A phenylalanine is the lone aromatic residue in the patch we are considering on the sporulation protein YabP from Halolactibacillus. The patch consists of two strand segments and a little adjoining loop, mixing greasy side chains with polar and charged ones. The binder is a nanobody of 113 residues.

The target sequence is MLENYPVDLHEQKEHSMTILNRTFVKMVGVTDVESFDSTTFLLNTVKGHCFIKGENLQLKTLDLNARLIEVEGLIIDVSYMDHQQKKSWFSQYFK

The starting nanobody is QVQLQESGGGLVQPGGSLRLSCAASGTGDILALLGWYRQAPGKERELVASILRDGQTSYAESVEGRFTISRDNVKNTLYLQMNSLKPEDTAMYYCRDLQYGSWGQGTQVTVSS

The predicted pose of the binder on its target:
């Protein structure tokens, strides 16, 4: 985190993601980490649940106030699910 | 599978302190991310503090400066030092392995008045 932004309601609800060379992800608007391992991250964001697949993934930064996560490793897939799909998918994962 | 057991909750006056502990078992690996969550009556469970394997910590704004998360990777134990407790800190506190998603059973913290 190299920069503090002025906070307003608009920025607190924003979600963005930057992927650099498929080896690094910076994601803003992350409200919680549901689970992760070296191949998969399941994240809650202000715009839905986000699923990152990759290889040798490592969590480098988690900043709760900035709602920021930084992940290193080979990025293979990023996908989103809405709130209803997350409930169904979550139930299947933890049965 | 990771199993988590919290301890250290109780009743305390405003301004008081408590130290929560969470023993992790069922894995030989040092877990990549551990956290403390809390759930107050009528509210959703929220992440209040997290700590990475390398010791990097992060805190929710509501507890920053008052709570300190720490871990002992040899004992596989997570701690939460809670100082300057306020009535709004009253909640069930849960230890969580955020890498694999395991939850503890919770320990109640009550700040009366």
């Amino acid at each position: 985190m190299l920069e503090n932004y002025p906070v307003d309601l608009h920025e607190q609800k924003e979600h963005s993601m930057t992927i650099l060379n498929r080896t690094f992800v910076k994601m803003v608007g992350v409200t919680d980490v549901e689970s992760f391992d070296s191949t998969t991250f399941l994240l809650n964001t202000v715009k839905g649940h986000c699923f990152i697949k990759g290889e040798n993934l490592q969590l480098k930064t988690l900043d709760l106030n900035a709602r920021l996560i930084e992940v290193e490793g080979l990025i293979i897939d990023v996908s989103y699910m809405d709130h209803q799909q997350k409930k169904s998918w979550f139930s299947q994962y933890f049965k | 599978q990771v199993q988590l057991q919290e301890s250290g909750g109780g009743l305390v006056q405003p301004g008081g302190s408590l130290r929560l502990s969470c023993a992790a078992s069922g894995t030989g690996d040092i877990l990549a991310l551990l956290g403390w969550y809390r759930q107050a009556p009528g509210k959703e469970r929220e992440l209040v503090a997290s700590i990475l394997r390398d010791g990097q910590t992060s805190y929710a704004e509501s507890v920053e400066g008052r709570f300190t998360i720490s871990r002992d990777n040899v004992k596989n134990t997570l701690y939460l030092q809670m100082n300057s407790l306020k009535p709004e800190d009253t909640a069930m506190y849960y230890c969580r392995d955020l890498q694999y998603g395991s939850w503890g059973q919770g320990t109640q913290v009550t700040v009366s008045s």

The structures and binding changes all come from computer assessment of predicted interfaces, and none is measured. Numbering runs sequentially along each chain, without an antibody scheme. Each variant is built from, and compared with, the best design so far, which I call the reference.

## Variant 1: positions 32 and 99

In this model, alanine 32 to leucine in CDR1, with glutamine 99 to arginine in CDR3, appears to leave the binder worse at binding the target. The pair adds greasy bulk and a positive charge. Neither the start nor the variant docks convincingly, so contacts cannot explain the loss, and the start remains the reference.

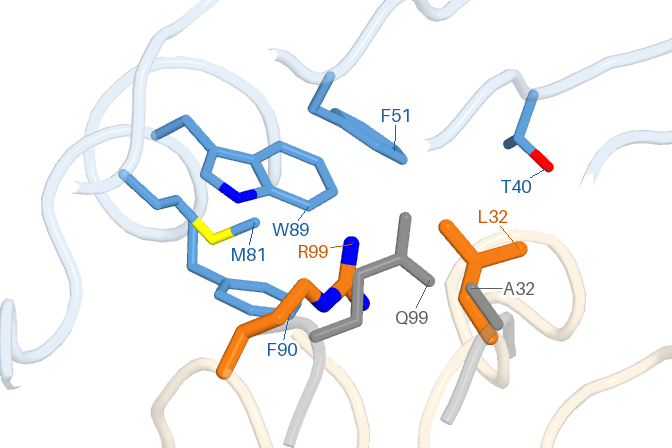
Leu32 and Arg99 (new side chains orange, old gray) near target Thr40, Phe51, Met81, Trp89 and Phe90 (blue), with the old binder laid onto the new pose. Only one of the repeated predictions is pictured each time, with dashes for its possible hydrogen bonds; the text follows the consensus of the predictions, so the two can differ.

## Variant 2: positions 56, 58 and 98

Changing glutamine 56 to methionine and serine 58 to alanine in CDR2, plus leucine 98 to tyrosine in CDR3, lowers predicted affinity. CDR2 gives up two hydrogen-bonding side chains while CDR3 gains a ring. Placement stays uncertain, no single substitution can be blamed, and all are dropped.

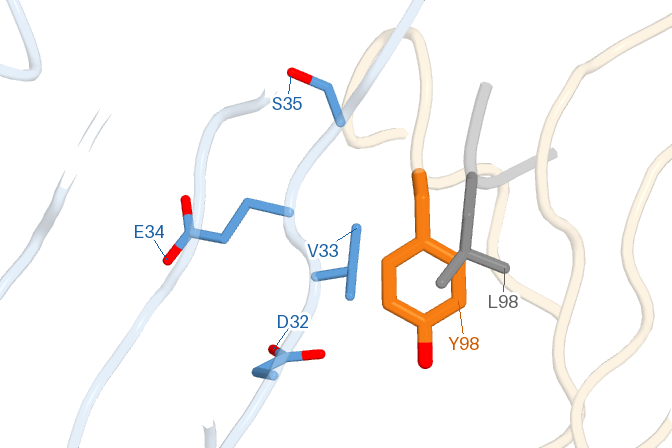
Leucine 98 to tyrosine, with target Asp32, Val33, Glu34 and Ser35.

## Variant 3: positions 52 and 98

Take leucine 52 to methionine in CDR2, with leucine 98 to phenylalanine. Predicted binding hardly changes. Both positions stay hydrophobic, one more flexible and the other aromatic, but no reliable interface emerges, and the reference stands.

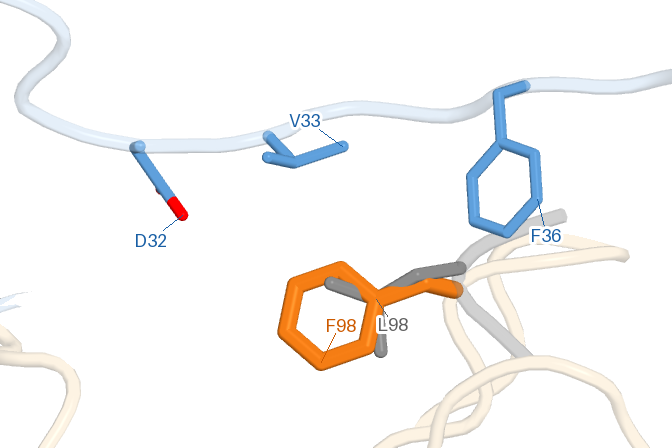
Leucine 98 to phenylalanine, with target Asp32, Val33 and Phe36.

## Variant 4: positions 50 and 52

For serine 50 to tryptophan with leucine 52 to tyrosine, the model reports impaired binding. Two large rings so close together could crowd CDR2, though that is conjecture without a trustworthy pose. Neither is kept.

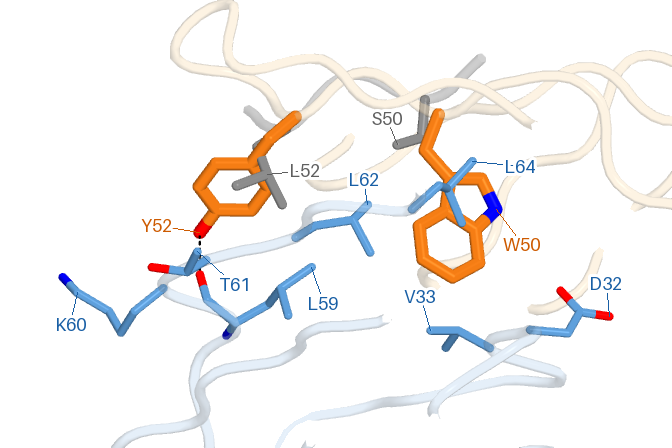
Trp50 and Tyr52 with target Asp32, Val33, Leu59, Lys60, Thr61, Leu62 and Leu64.

## Variant 5: positions 50 and 96

The variant carrying serine 50 to glutamate and, in CDR3, arginine 96 to tryptophan is predicted to be the weaker binder. Adding an acid and removing a base may suit this rather acidic patch poorly, but the docking is too doubtful to tell. We discard both.

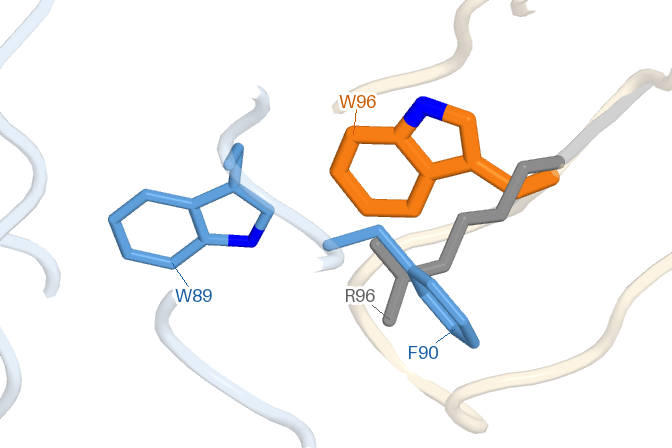
Arginine 96 to tryptophan near target Trp89 and Phe90, with the old binder laid onto the new pose.

## Variant 6: position 96

What arginine 96 to lysine produces is essentially unaltered predicted binding. It does yield a definable contact where the start has none: Lys96 hydrogen-bonds to the backbone of target Glu34. A lysine amine is a natural donor for a strand's carbonyl oxygen, but this is not enough to displace the reference.

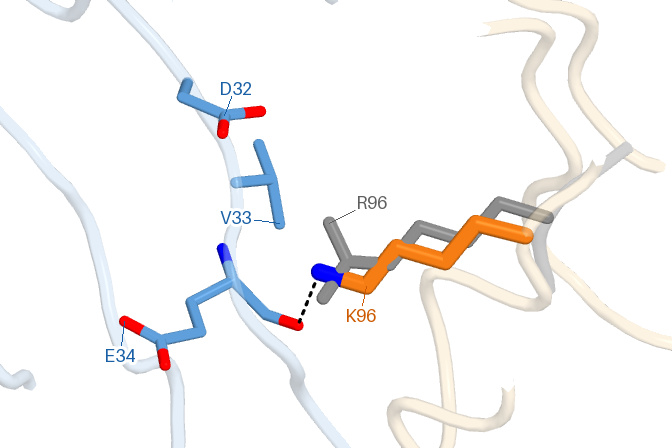
Arginine 96 to lysine, with target Asp32, Val33 and Glu34.

## Variant 7: position 96

In this model, arginine 96 to tyrosine appears to make the binder worse, and it is set aside. The pose is unresolved. Since lysine is tolerated and both aromatic replacements occur in losing variants, I suspect this position prefers a flexible, positive side chain.

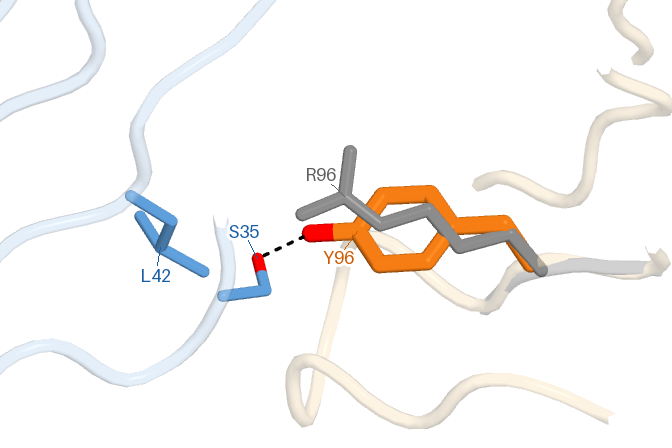
Arginine 96 to tyrosine near target Ser35 and Leu42, with the old binder laid onto the new pose.

## Variant 8: positions 33 and 98

Combining leucine 33 to methionine in CDR1 with leucine 98 to tyrosine reduces computed affinity. Tyr98 has now appeared in two losing variants, though never alone. There are no dependable contacts to interpret, and both leucines stay.

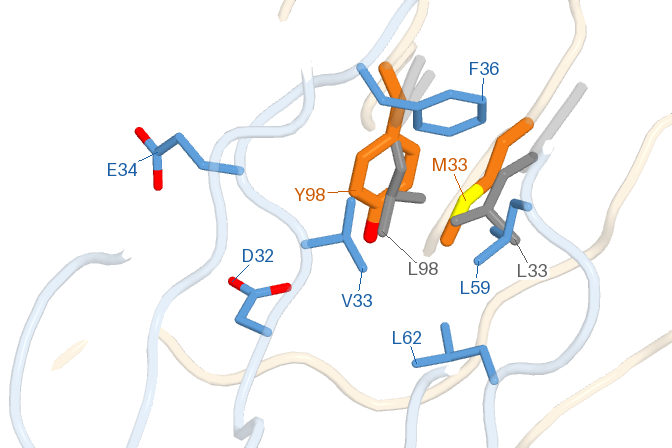
Met33 and Tyr98 with target Asp32, Val33, Glu34, Phe36, Leu59 and Leu62.

## Variant 9: positions 33, 50 and 52

Consider leucine 33 to tyrosine, serine 50 to tryptophan and leucine 52 to tryptophan. Together they hurt predicted binding and are rejected. Aromatic rings offer plenty of surface to bury, but need a matching space, and these three give the binder no settled position on the target.

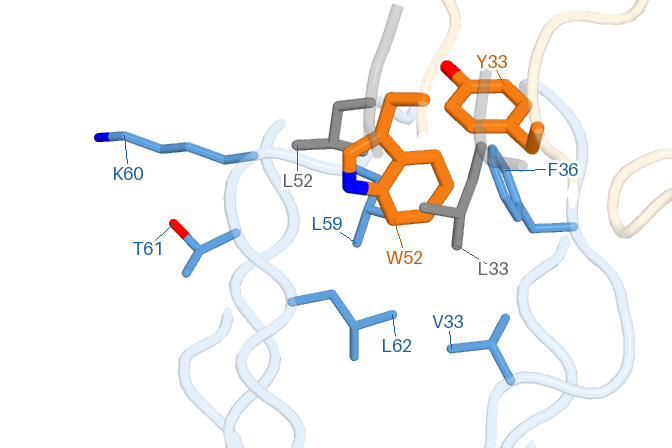
Tyr33 and Trp52 with target Val33, Phe36, Leu59, Lys60, Thr61 and Leu62.

## Variant 10: positions 96 and 98

With arginine 96 to glutamine and leucine 98 to alanine, the computed result is poorer binding. CDR3 loses both a positive charge and hydrophobic surface. Either might matter, but the uncertain docking cannot separate them, and neither substitution goes forward.

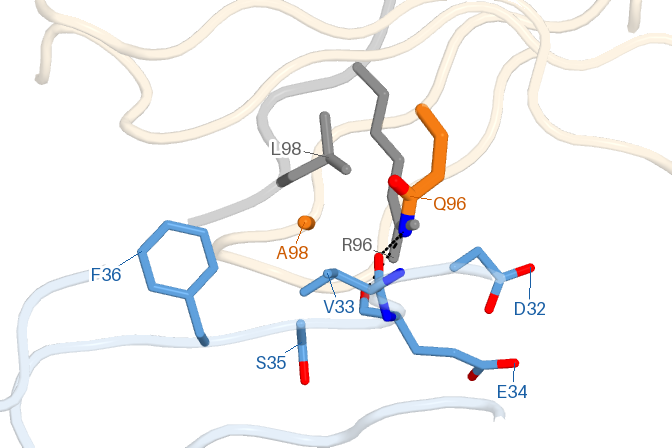
Gln96 and Ala98 with the target strand from Asp32 to Phe36.

## Variant 11: position 52

The leucine 52 to tyrosine variant is the weaker binder in the prediction. This isolates one substitution from variant 4 and shows that it is unfavorable by itself in the starting design. With no credible pose, I cannot say whether the ring or its hydroxyl is responsible. Leu52 stays.

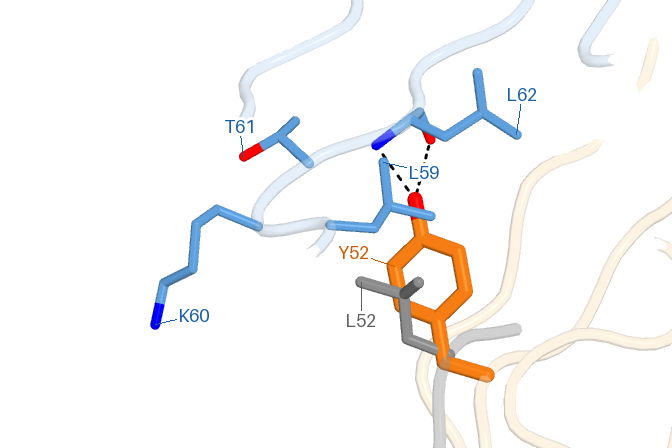
Leucine 52 to tyrosine, with target Leu59, Lys60, Thr61 and Leu62.

## Variant 12: positions 56 and 96

Glutamine 56 to lysine together with arginine 96 to lysine produces tighter predicted binding, and this becomes the reference. Where the start has no defined interface, Lys96 now hydrogen-bonds to the backbone of both target Val33 and Glu34. Lys56 makes no persistent contact.

Because Lys96 alone changes little, the gain seems to need Lys56, perhaps only in combination. Its added charge may complement the acidic patch from a distance.

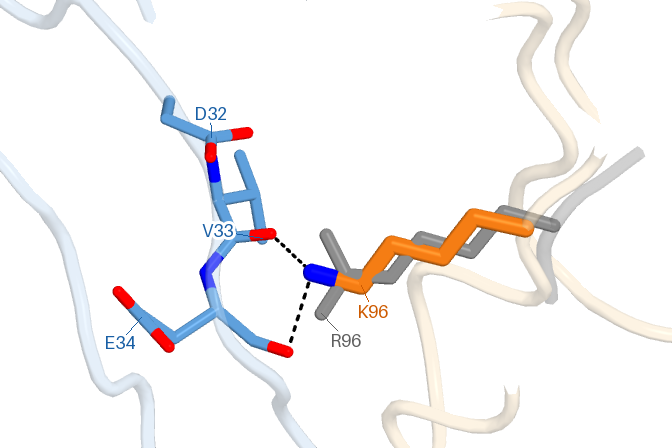
Arginine 96 to lysine beside target Asp32, Val33 and Glu34.

## Variant 13: position 100

In this model, tyrosine 100 to histidine in CDR3 appears to leave the binder better at binding, and it is carried forward. Tyr100 grazes target Ser35 and Phe36, whereas His100 only brushes Ser35. A smaller ring may sit more comfortably at this edge, but the contacts themselves do not explain the gain.

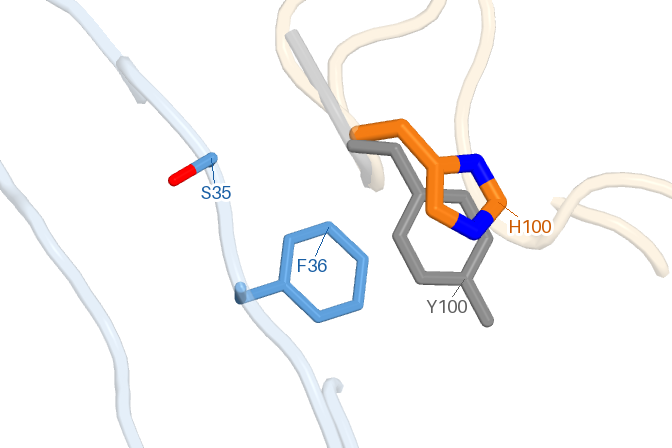
Tyrosine 100 to histidine, with target Ser35 and Phe36.

## Variant 14: positions 31 and 98

Changing leucine 31 to proline in CDR1 and leucine 98 to isoleucine raises predicted affinity, so both enter the reference. Position 31 has no lasting contact before or after, and Ile98 rests against target Val33 just as the leucine does. Proline may stiffen the loop, or isoleucine's branching may fit the valine better. The unchanged contacts cannot decide between these.

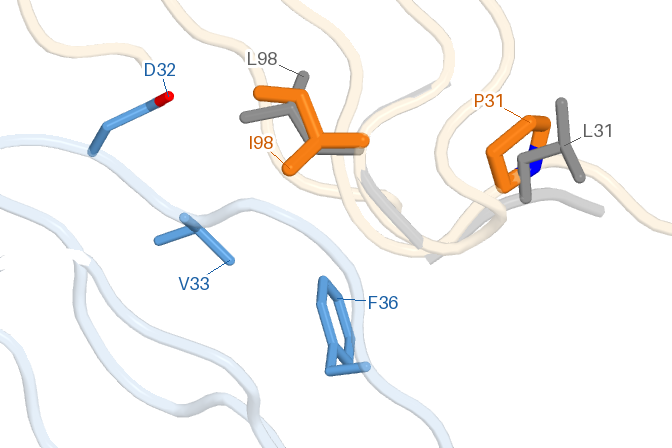
Pro31 and Ile98 with target Asp32, Val33 and Phe36.

## Variant 15: position 58

Now take serine 58 to isoleucine. It severely hurts predicted binding and is rejected. In the reference, Ser58 hydrogen-bonds to the backbone of target Leu62 and Leu64, and with isoleucine the whole pose becomes unreliable. Those leucines make the region look greasy, but the serine engages their polar main chain. Isoleucine has no hydroxyl to offer and is probably too bulky for so close an approach.

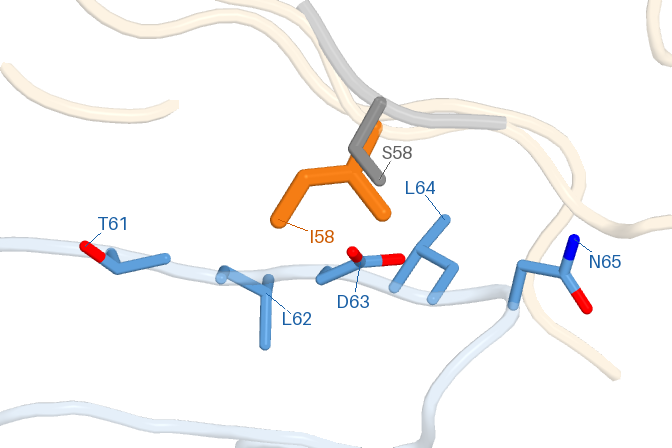
Serine 58 to isoleucine beside target Thr61 to Asn65, with the variant laid onto the earlier design's pose.

## Variant 16: positions 50 and 96

For serine 50 to asparagine with lysine 96 to proline, the model reports greatly impaired binding. Asn50 presses against target Leu62 and Leu64, which the serine only skims. Pro96, however, loses the lysine's bonds to the target's Val33 and Glu34 backbone and makes no stable contact.

The effects spread. Binder Tyr37 loses its hydrogen bond and packing with target Asp32, and binder Gln99 loses its main-chain bond to target Phe36. New packing of binder Leu52 against target Thr61, and of Ile98 against target Phe36, does not compensate. I suspect proline, which cannot donate a hydrogen bond, unseats CDR3, although Asn50 may contribute. The reference is unchanged.

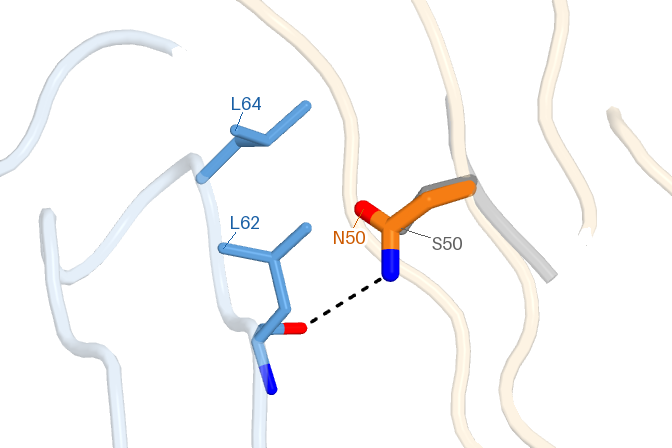
Serine 50 to asparagine, with target Leu62 and Leu64.

## Variant 17: positions 33, 58 and 59

The variant with leucine 33 to valine, serine 58 to threonine and, in CDR2, tyrosine 59 to phenylalanine is predicted to be much the weaker binder. Its docking is no longer credible, and we drop it. In the reference, Leu33 nestles against target Phe36, Leu59 and Leu62, Ser58 makes its backbone bonds, and Tyr59 lightly touches target Leu64 and Asn65.

Valine may be too short for that hydrophobic cluster. Threonine keeps a hydroxyl but, like isoleucine, branches close to the backbone, while phenylalanine removes a hydroxyl at the rim. Each looks conservative, and their effects cannot be separated.

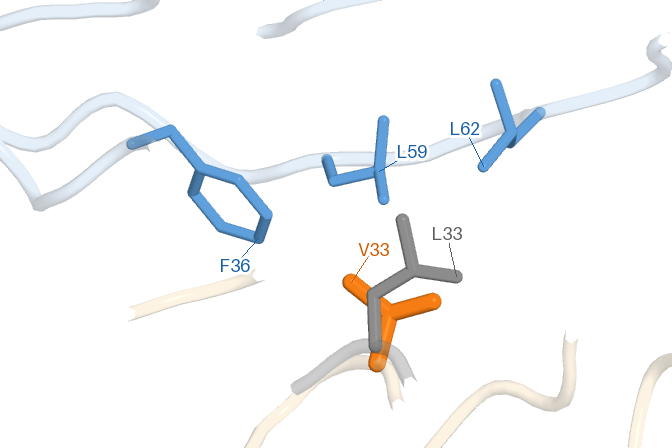
Leucine 33 to valine, with target Phe36, Leu59 and Leu62.

## Variant 18: positions 30, 32 and 52

Isoleucine 30 to proline and alanine 32 to glutamine in CDR1, with leucine 52 to phenylalanine, produce tighter predicted binding, and all are kept. Position 30 has no consistent contact either way, and Gln32 lies against target Phe36 as the alanine does. Phe52 extends the leucine's contact with target Leu59 to include Thr61 and Leu62. Binder Lys56 also gains a hydrogen bond to the backbone of target Lys60, while binder Leu33 gives up target Leu59 and Leu62.

The ring appears to take over that hydrophobic surface, though it cannot be credited alone. The earlier loss with Tyr52 could reflect its hydroxyl or the different background.

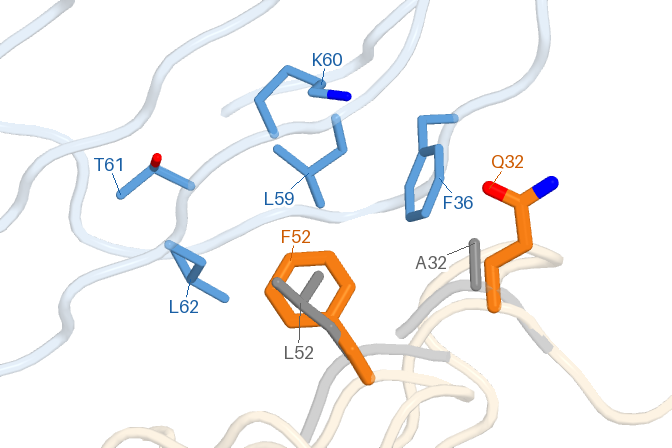
Gln32 and Phe52 with target Phe36, Leu59, Lys60, Thr61 and Leu62.

## What the target wants

Variant 18 is the best design overall, with a confidently modelled interface and far better predicted binding than the start. It carries Pro30, Pro31, Gln32, Phe52, Lys56, Lys96, Ile98 and His100.

Its sequence is QVQLQESGGGLVQPGGSLRLSCAASGTGDPPQLLGWYRQAPGKERELVASIFRDGKTSYAESVEGRFTISRDNVKNTLYLQMNSLKPEDTAMYYCKDIQHGSWGQGTQVTVSS

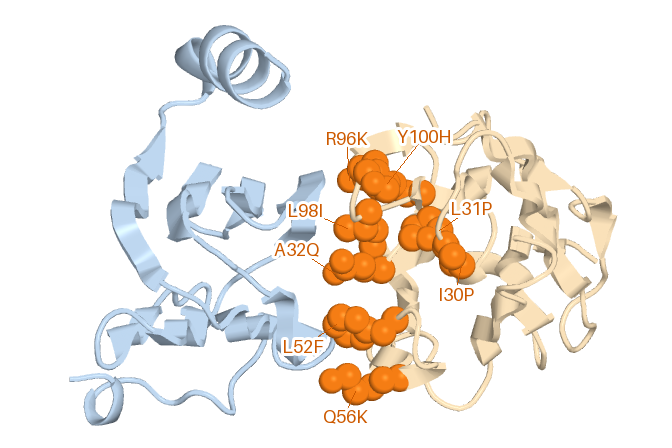
The whole final complex, with the target pale blue, the binder pale orange and side chains that differ from the start as orange spheres.

The predictions favor a binder that hydrogen-bonds to the exposed backbone of both target segments. On one, binder Lys96 reaches Val33 and Glu34, and Gln99 pairs main chain to main chain with Phe36. On the other, binder Lys56 reaches Lys60, and the small Ser58 engages Leu62 and Leu64. The framework adds hydrogen bonds from Tyr37 to target Asp32 and from Glu64 to target Asn65.

Around these bonds, the predictions favor well-fitted, largely nonpolar packing. Binder Gln32, Leu33 and Gln99 gather around the target's Phe36, and Ile98 meets its Val33. Phe52 covers target Leu59, Thr61 and Leu62, and framework Leu47 lies against target Leu64. Histidine is preferred over tyrosine at binder position 100, and the CDR1 prolines accompany gains without contacting the target consistently.

The predictions argue against branched side chains at binder position 58, uncharged ones at 96 and tyrosine at 52 in the starting background. Less certainly, because these changes come only in combinations, they discourage replacing Leu33 or Ser50 and putting tyrosine or alanine at 98.